# Nanobody mutations against a Desulfosarcina winged helix-turn-helix protein

The target is a winged helix-turn-helix domain-containing protein from Desulfosarcina.

Target sequence: MQSEPDKKIALKQLRQERRQSIKKATAAMKAQRKTIKAIEASLSNGAATVPEIAVRAGIPTDEALWFIATMKKYGQVVEEGKDGGYYRYTSIHAEAEDKKTGDRP

Starting nanobody, numbered sequentially rather than by an antibody scheme: EVQLVESGGGLVQAGGSLRLSCVASGITISSDTMAWYRQPPGNERDWVATITPTTINYADSVKGRFTVSRDNAKNTLYLQMNSLEPEDTATYYCWDTDNAIWGQGTLVTVSS

The predicted pose of the binder on its target:
Amino acid sequence: MQSEPDKKIALKQLRQERRQSIKKATAAMKAQRKTIKAIEASLSNGAATVPEIAVRAGIPTDEALWFIATMKKYGQVVEEGKDGGYYRYTSIHAEAEDKKTGDRP
Amino acid sequence: EVQLVESGGGLVQAGGSLRLSCVASGITISSDTMAWYRQPPGNERDWVATITPTTINYADSVKGRFTVSRDNAKNTLYLQMNSLEPEDTATYYCWDTDNAIWGQGTLVTVSS
Repeated sequence: MQSEPDKKIALKQLRQERRQSIKKATAAMKAQRKTIKAIEASLSNGAATVPEIAVRAGIPTDEALWFIATMKKYGQVVEEGKDGGYYRYTSIHAEAEDKKTGDRP
Repeated sequence: EVQLVESGGGLVQAGGSLRLSCVASGITISSDTMAWYRQPPGNERDWVATITPTTINYADSVKGRFTVSRDNAKNTLYLQMNSLEPEDTATYYCWDTDNAIWGQGTLVTVSS
């Protein structure tokens, strides 16, 4: 038979678990943003293929492919023709800016 | 407070050499993926080189002339530039992939 103090302990533990889950989701979003920014930096002077992006961003090619496919799905990059057997991709964000933003967070 | 500060830029004659430094503060860069980019006057930033914990890769235009290294004790990234050409004239930027931050840049001017 659980008393009222035991019920409060269980509720506090549940709240702590929710807080940890939120922290994990926040950390995952930060890591994804860093990878997206690295890919965007690699595209700063124009279109590039996935292997070129991977080399410039310093990430595995399969990871670059995964992120480019996702970024294309959400309108952050577009295909800009082919180079050999590979599509070239360019960032849509550069089209919207007339001024340099090299120190942007 | 996190920042990257580049230095070592200046005026140099074609065929000359310069060594750029990128000193990190507020973070440790010893195992980070770091890169050098450059922005020629009136143009967008071009990729120069990337160093990971296990690899170093260079743009074709600088391969064999530029060397990236780091000194973990000084928390510093280096770019050794040899056989400089006027086309290497640019502001050079340090980039930390892991922290997604740019340095402020250092100007390199190569005269013919």

All structures and outcomes here are computed predictions, and none has been measured in a lab.

## The CDR loops and the target's helices

Problem: Does Thr97Asn, in the binder's CDR3, reduce predicted binding?

Solution: No, predicted binding holds. Thr97 only grazes target Lys34, Ala38 and Ala57, while Asn97 rests against Ala38. Exchanging one small, neutral polar side chain for another makes little difference here, and the starting nanobody remains the parent sequence.

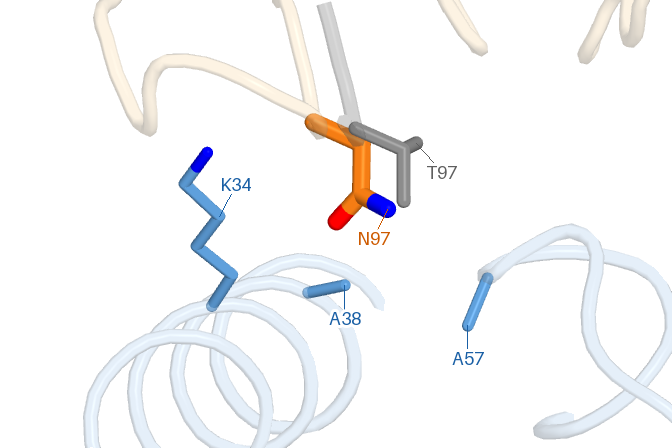
Thr97Asn near target Lys34, Ala38 and Ala57, with the old side chain gray, the new one orange and target residues blue. Here and below, any dashes link polar atoms that lie close in one sampled model; a bond that most other predictions lack is treated as absent in the text.

Problem: In which direction does Thr50Ser, in CDR2, shift predicted affinity?

Solution: Downward; affinity likely drops. Thr50 lies against target Arg56 and hydrogen-bonds to its backbone. Serine keeps the hydroxyl but lacks the methyl group, and this design cannot be placed reliably on the target. The methyl may supply packing or hold the hydroxyl in position. Thr50 stays.

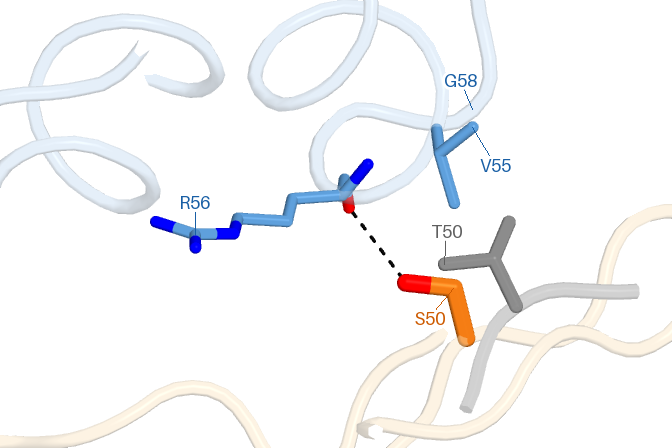
Thr50Ser beside target Val55, Arg56 and Gly58.

Problem: Should we expect Thr50Asp to boost binding?

Solution: No, expect a steep decline, so the parent sequence stands. Aspartate might seem a natural partner for target Arg56, but threonine's hydrogen bond goes to that residue's backbone. A carboxylate cannot donate such a bond and is costly to bury. That may explain the result, though the binding mode is too uncertain to tell.

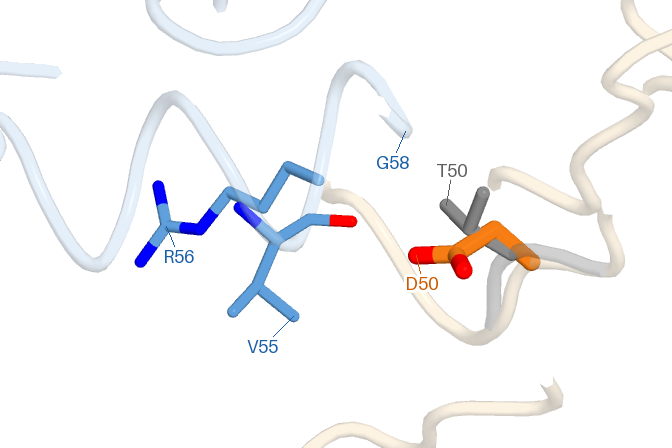
Thr50Asp laid onto the parent's pose, with target Val55, Arg56 and Gly58.

Problem: Does Thr33Phe, in CDR1, weaken predicted binding?

Solution: Yes, predicted binding weakens. Thr33 sits just within reach of target Ala57 and Gly58, where the helix gives way to a loop. A larger side chain could in principle add contact, but phenylalanine leaves no dependable model of the complex. The ring may not fit, and it is not kept.

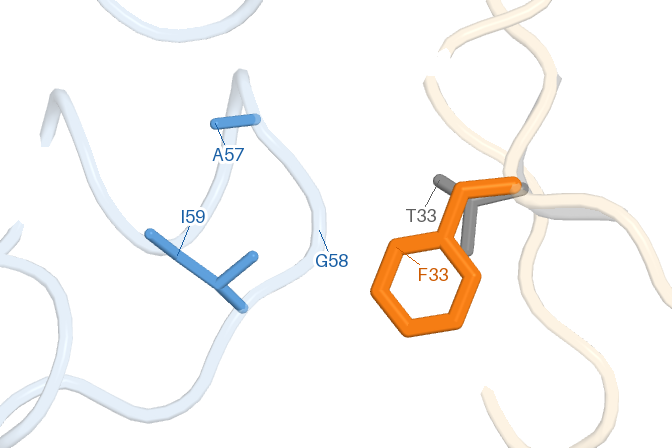
Thr33Phe superimposed on the parent's pose, near target Ala57, Gly58 and Ile59.

Problem: Predict how Thr50Ala shifts affinity for the target.

Solution: Sharply downward; affinity likely falls a long way, and the mutation is dropped. Alanine cannot make threonine's hydrogen bond to the target Arg56 backbone and offers less surface for packing. Its placement is uncertain, but the milder loss with serine suggests that the hydroxyl matters.

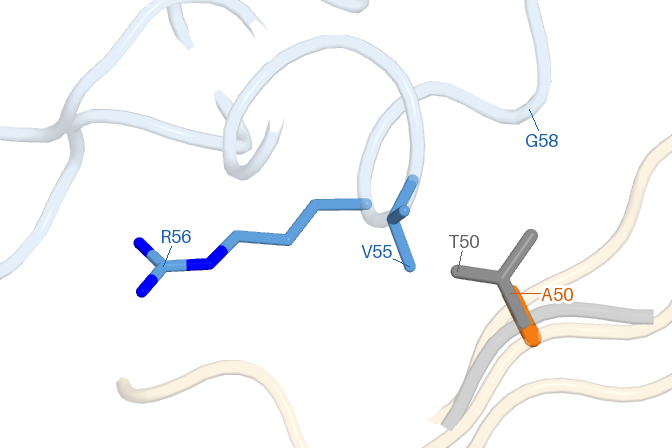
Thr50Ala laid onto the parent's pose, beside target Val55, Arg56 and Gly58.

Problem: Is Thr50Met likely to boost binding?

Solution: No, expect a large decline. Methionine replaces the short side chain bonded to target Arg56 with a long, flexible, nonpolar one, and no trustworthy arrangement emerges. Extra hydrophobic surface apparently cannot substitute for a well-placed hydroxyl. The parent sequence is unchanged.

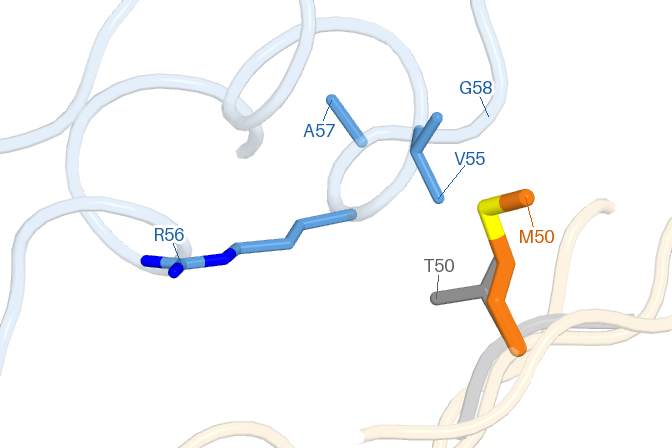
Thr50Met overlaid on the parent's pose, with target Val55, Arg56, Ala57 and Gly58.

## CDR3 beside target Lys34 and Ala38

Problem: Does Asp98Arg reduce predicted binding?

Solution: Yes, predicted binding falls heavily, so arginine is discarded. The binder's Asp98 uses its backbone to hydrogen-bond with target Lys34. Arginine brings length and a positive charge to a lysine-rich helix, so repulsion or crowding is plausible. There is no reliable structure to distinguish them.

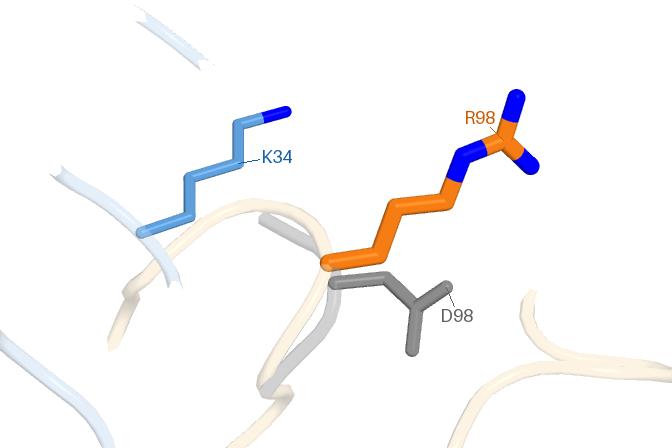
Asp98Arg placed on the parent's pose, near target Lys34.

Problem: Which way does Thr97Asp move predicted affinity?

Solution: Downward; a large drop is likely. The light contacts of Thr97 with target Lys34, Ala38 and Ala57 give way to an unresolved binding mode. Asparagine is nearly the same shape as aspartate and is tolerated, which points to the negative charge as the likely difficulty. Thr97 remains in the parent sequence.

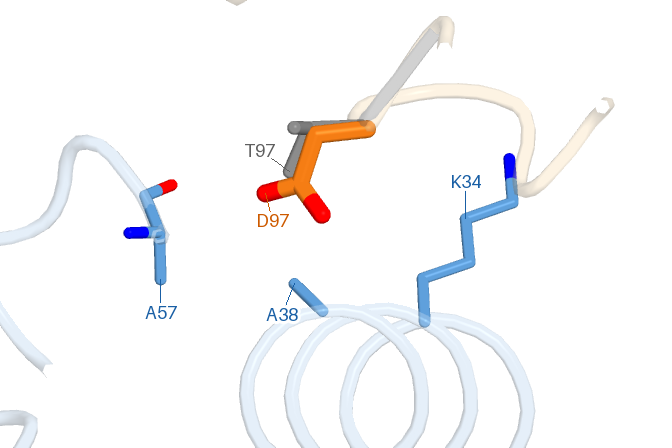
Thr97Asp laid onto the parent's pose, among target Lys34, Ala38 and Ala57.

Problem: Should we expect Asp98Thr to boost binding?

Solution: Yes, a boost is likely, and Thr98 enters the parent sequence. The backbone hydrogen bond to target Lys34 disappears, and threonine merely brushes that residue, so the contacts do not explain the gain. Since threonine outperforms both aspartate and arginine, a small uncharged residue may simply suit this part of the loop.

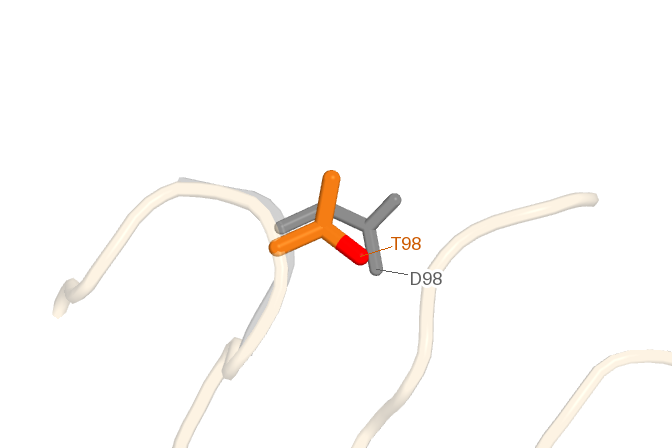
Asp98Thr, with no target residue close enough to be drawn.

## Around target Arg56, Ala57 and Gly58

Problem: Does Thr33Ser reduce predicted binding?

Solution: No, it is predicted to increase it. Where Thr33 only skims target Ala57 and Gly58, Ser33 hydrogen-bonds to the Gly58 backbone, and the binder's Thr97 now settles against Ala57. Removing the methyl probably lets the hydroxyl approach the target's main chain. Ser33 joins Thr98 in the parent sequence.

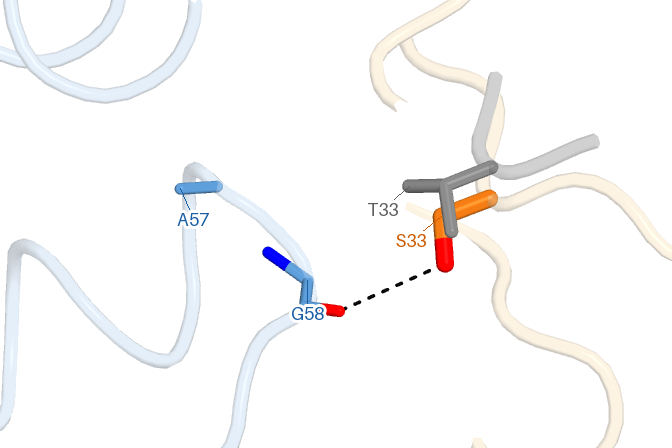
Thr33Ser next to target Ala57 and Gly58.

Problem: With Ser33 and Thr98 in place, predict how Thr97Asn shifts affinity.

Solution: Upward; affinity likely rises, and Asn97 is carried forward. Thr97 simply rests on target Ala57. Asn97 fits against Ala38 and Ala57 and hydrogen-bonds to the backbones of Arg56 and Ala57, while the binder's Ser33 switches its bond from Gly58 to Ala57. An amide can both donate and accept hydrogen bonds, which suits exposed backbone at a helix end.

The same mutation makes no real difference in the starting nanobody. Its benefit seems to depend on Ser33, Thr98 or both, and these designs do not separate the possibilities.

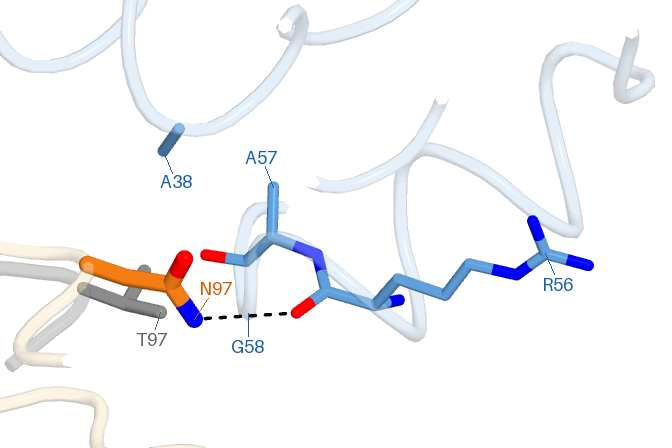
Thr97Asn among target Ala38, Arg56, Ala57 and Gly58.

Problem: Should we expect Thr50Tyr to strengthen binding?

Solution: No, expect a severe decline. Tyrosine has a hydroxyl, but at the far end of a large ring, probably out of position for threonine's bond to the target Arg56 backbone. The complex cannot be modelled with confidence, and Thr50 is retained.

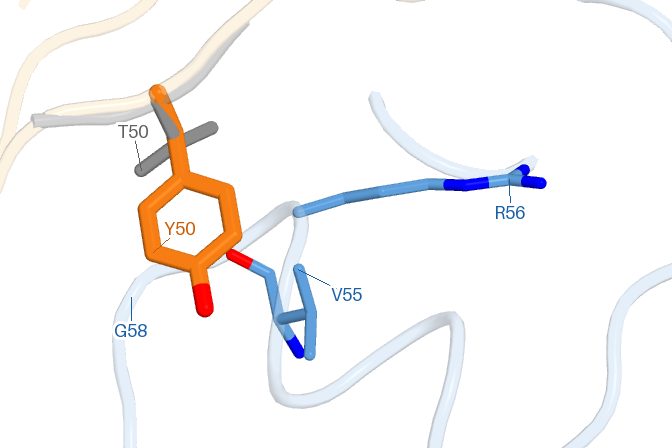
Thr50Tyr superimposed on the parent's pose, with target Val55, Arg56 and Gly58.

Problem: Does Ser33Phe lower predicted affinity?

Solution: Yes, predicted affinity drops greatly, and Ser33 stays. Phenylalanine removes the hydroxyl that bonds to the target Ala57 backbone, and again yields no convincing placement. Serine does better than threonine here, and threonine better than phenylalanine, which suggests that space is tight.

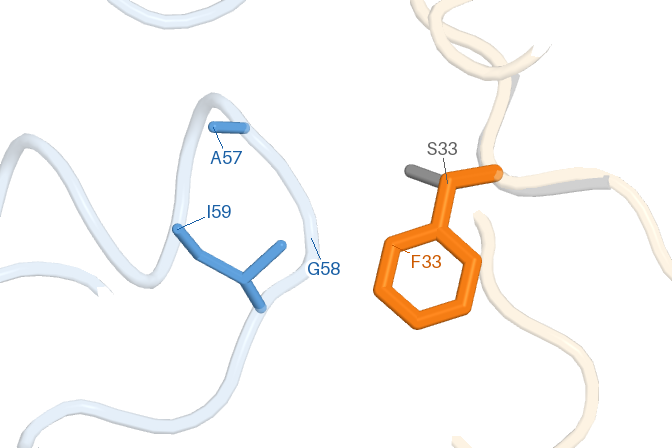
Ser33Phe laid onto the parent's pose, near target Ala57, Gly58 and Ile59.

Problem: In which direction does Asn97His shift predicted affinity?

Solution: Downward, and likely by a wide margin. Histidine gives up asparagine's contacts with target Ala38, Arg56 and Ala57 and lies against Gly58 and Ile59 as the whole binder shifts. Ser33 moves from target Ala57 to Gly58. In the binder's framework, Tyr37 loses its hydrogen bond to the target Ser42 backbone, and Glu44 leaves target Asn45. The ring seems too bulky for the original arrangement, so Asn97 is kept.

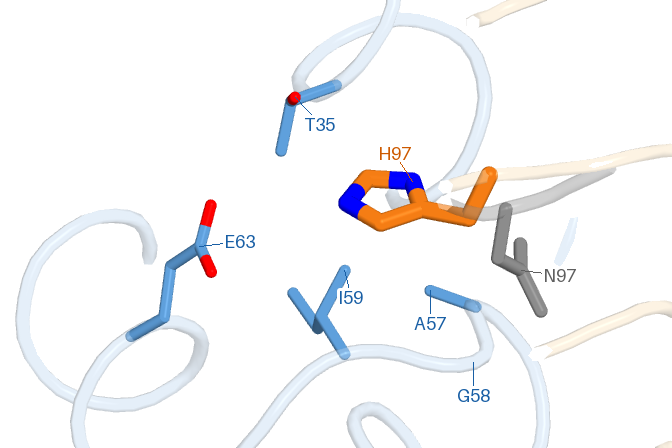
Asn97His with the old binder laid onto the new pose, showing target Thr35, Ala57, Gly58, Ile59 and Glu63.

Problem: Is Asn97Gly likely to boost binding?

Solution: No, expect a decline. Without a side chain, position 97 loses its packing and its bonds to the target Arg56 and Ala57 backbones, and only grazes Lys34 and Ala38. The binder's Ser33 bonds to Gly58 instead of Ala57. The missing contacts, and perhaps a looser loop, could account for the loss. The parent sequence stands.

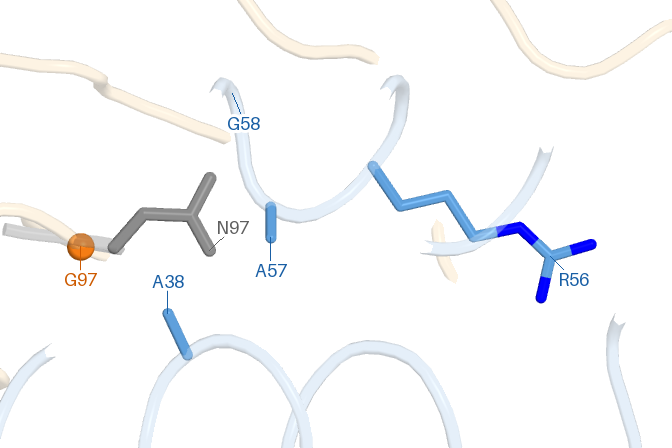
Asn97Gly beside target Ala38, Arg56, Ala57 and Gly58.

Problem: Does Asn97Ser reduce predicted binding?

Solution: No, predicted binding stays about level. Serine keeps a hydrogen bond to the target Ala57 backbone but loses the bond to Arg56 and the packing against Ala38 and Ala57. The binder's Ser33 leaves Ala57 to bond with and rest against Gly58, which may compensate. With no clear gain, Asn97 remains.

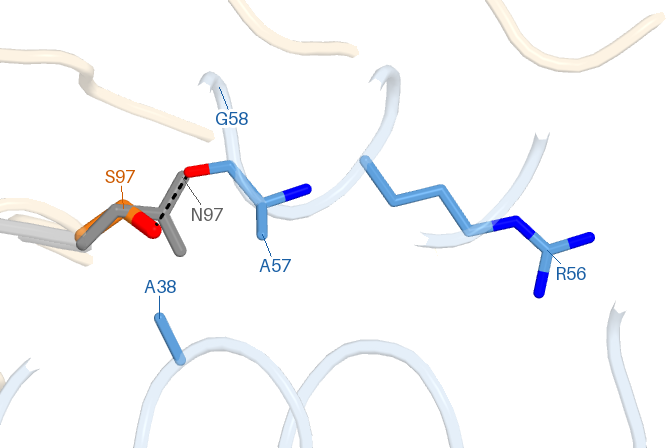
Asn97Ser near target Ala38, Arg56, Ala57 and Gly58.

## The CDR3 rim near target Lys34

Problem: Predict which way Asn99Tyr moves affinity.

Solution: Downward; a large drop is likely, and Asn99 is retained. Both side chains make only glancing contact with target Lys34, so the local contacts explain little. Elsewhere, the binder loses the hydrogen bonds from Ser33 to target Ala57 and from Asn97 to target Arg56, along with Glu44's contact with target Asn45. The binder's Tyr37 gains a bond to the target Ala41 backbone. Tyrosine may reshape CDR3 and unsettle its neighbors.

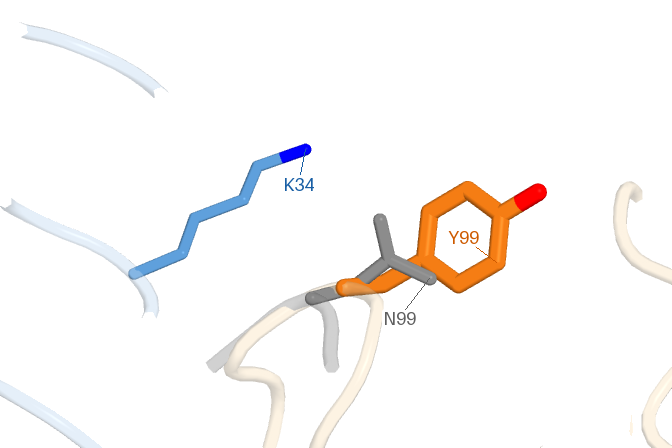
Asn99Tyr near target Lys34.

## What this target wants from a binder

The best design carries Thr33Ser, Thr97Asn and Asp98Thr. Its interface is modelled with confidence, and it is predicted to bind far better than the starting nanobody.

Final sequence: EVQLVESGGGLVQAGGSLRLSCVASGITISSDSMAWYRQPPGNERDWVATITPTTINYADSVKGRFTVSRDNAKNTLYLQMNSLEPEDTATYYCWDNTNAIWGQGTLVTVSS

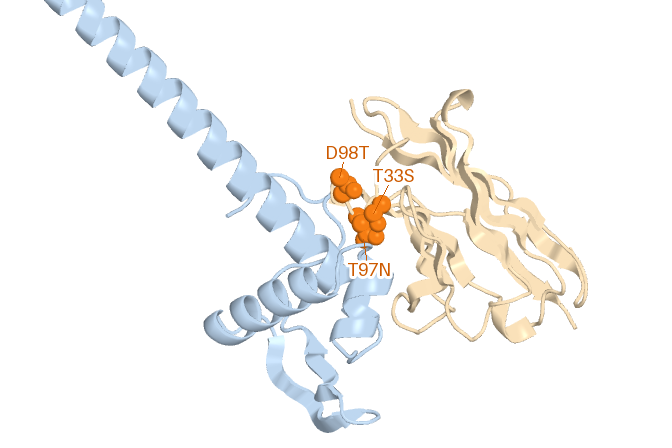
The final complex, with the target pale blue, the binder pale orange and the side chains that differ from the start as orange spheres.

The predictions favor small, neutral polar side chains that reach the target's backbone at Arg56, Ala57 and Gly58. Binder position 50 prefers threonine to every replacement tried, probably for its hydroxyl and compact shape together. Position 33 favors serine, and position 97 favors asparagine, with serine about as good. Position 98 does best with threonine despite making little contact.

The rest of the modelled interface relies largely on framework residues. The binder's Tyr37, Trp95, Ala100 and Trp102 cover the target helix from Lys34 to Ser42. Binder Glu44, Arg45 and Asp46 meet the target loop at Ser44 and Asn45, while binder Trp47, Thr52 and Asn57 lie along target Val55, Arg56 and Gly58. None of these binder positions is mutated here, so their preferences are untested.

The predictions argue against bulky side chains at binder positions 33, 50, 97 and 99, aspartate at 50 or 97, and arginine at 98. They also disfavor trimming Thr50 to alanine or Asn97 to glycine. A mutation that looks neutral can be worth retrying once its neighbors have changed.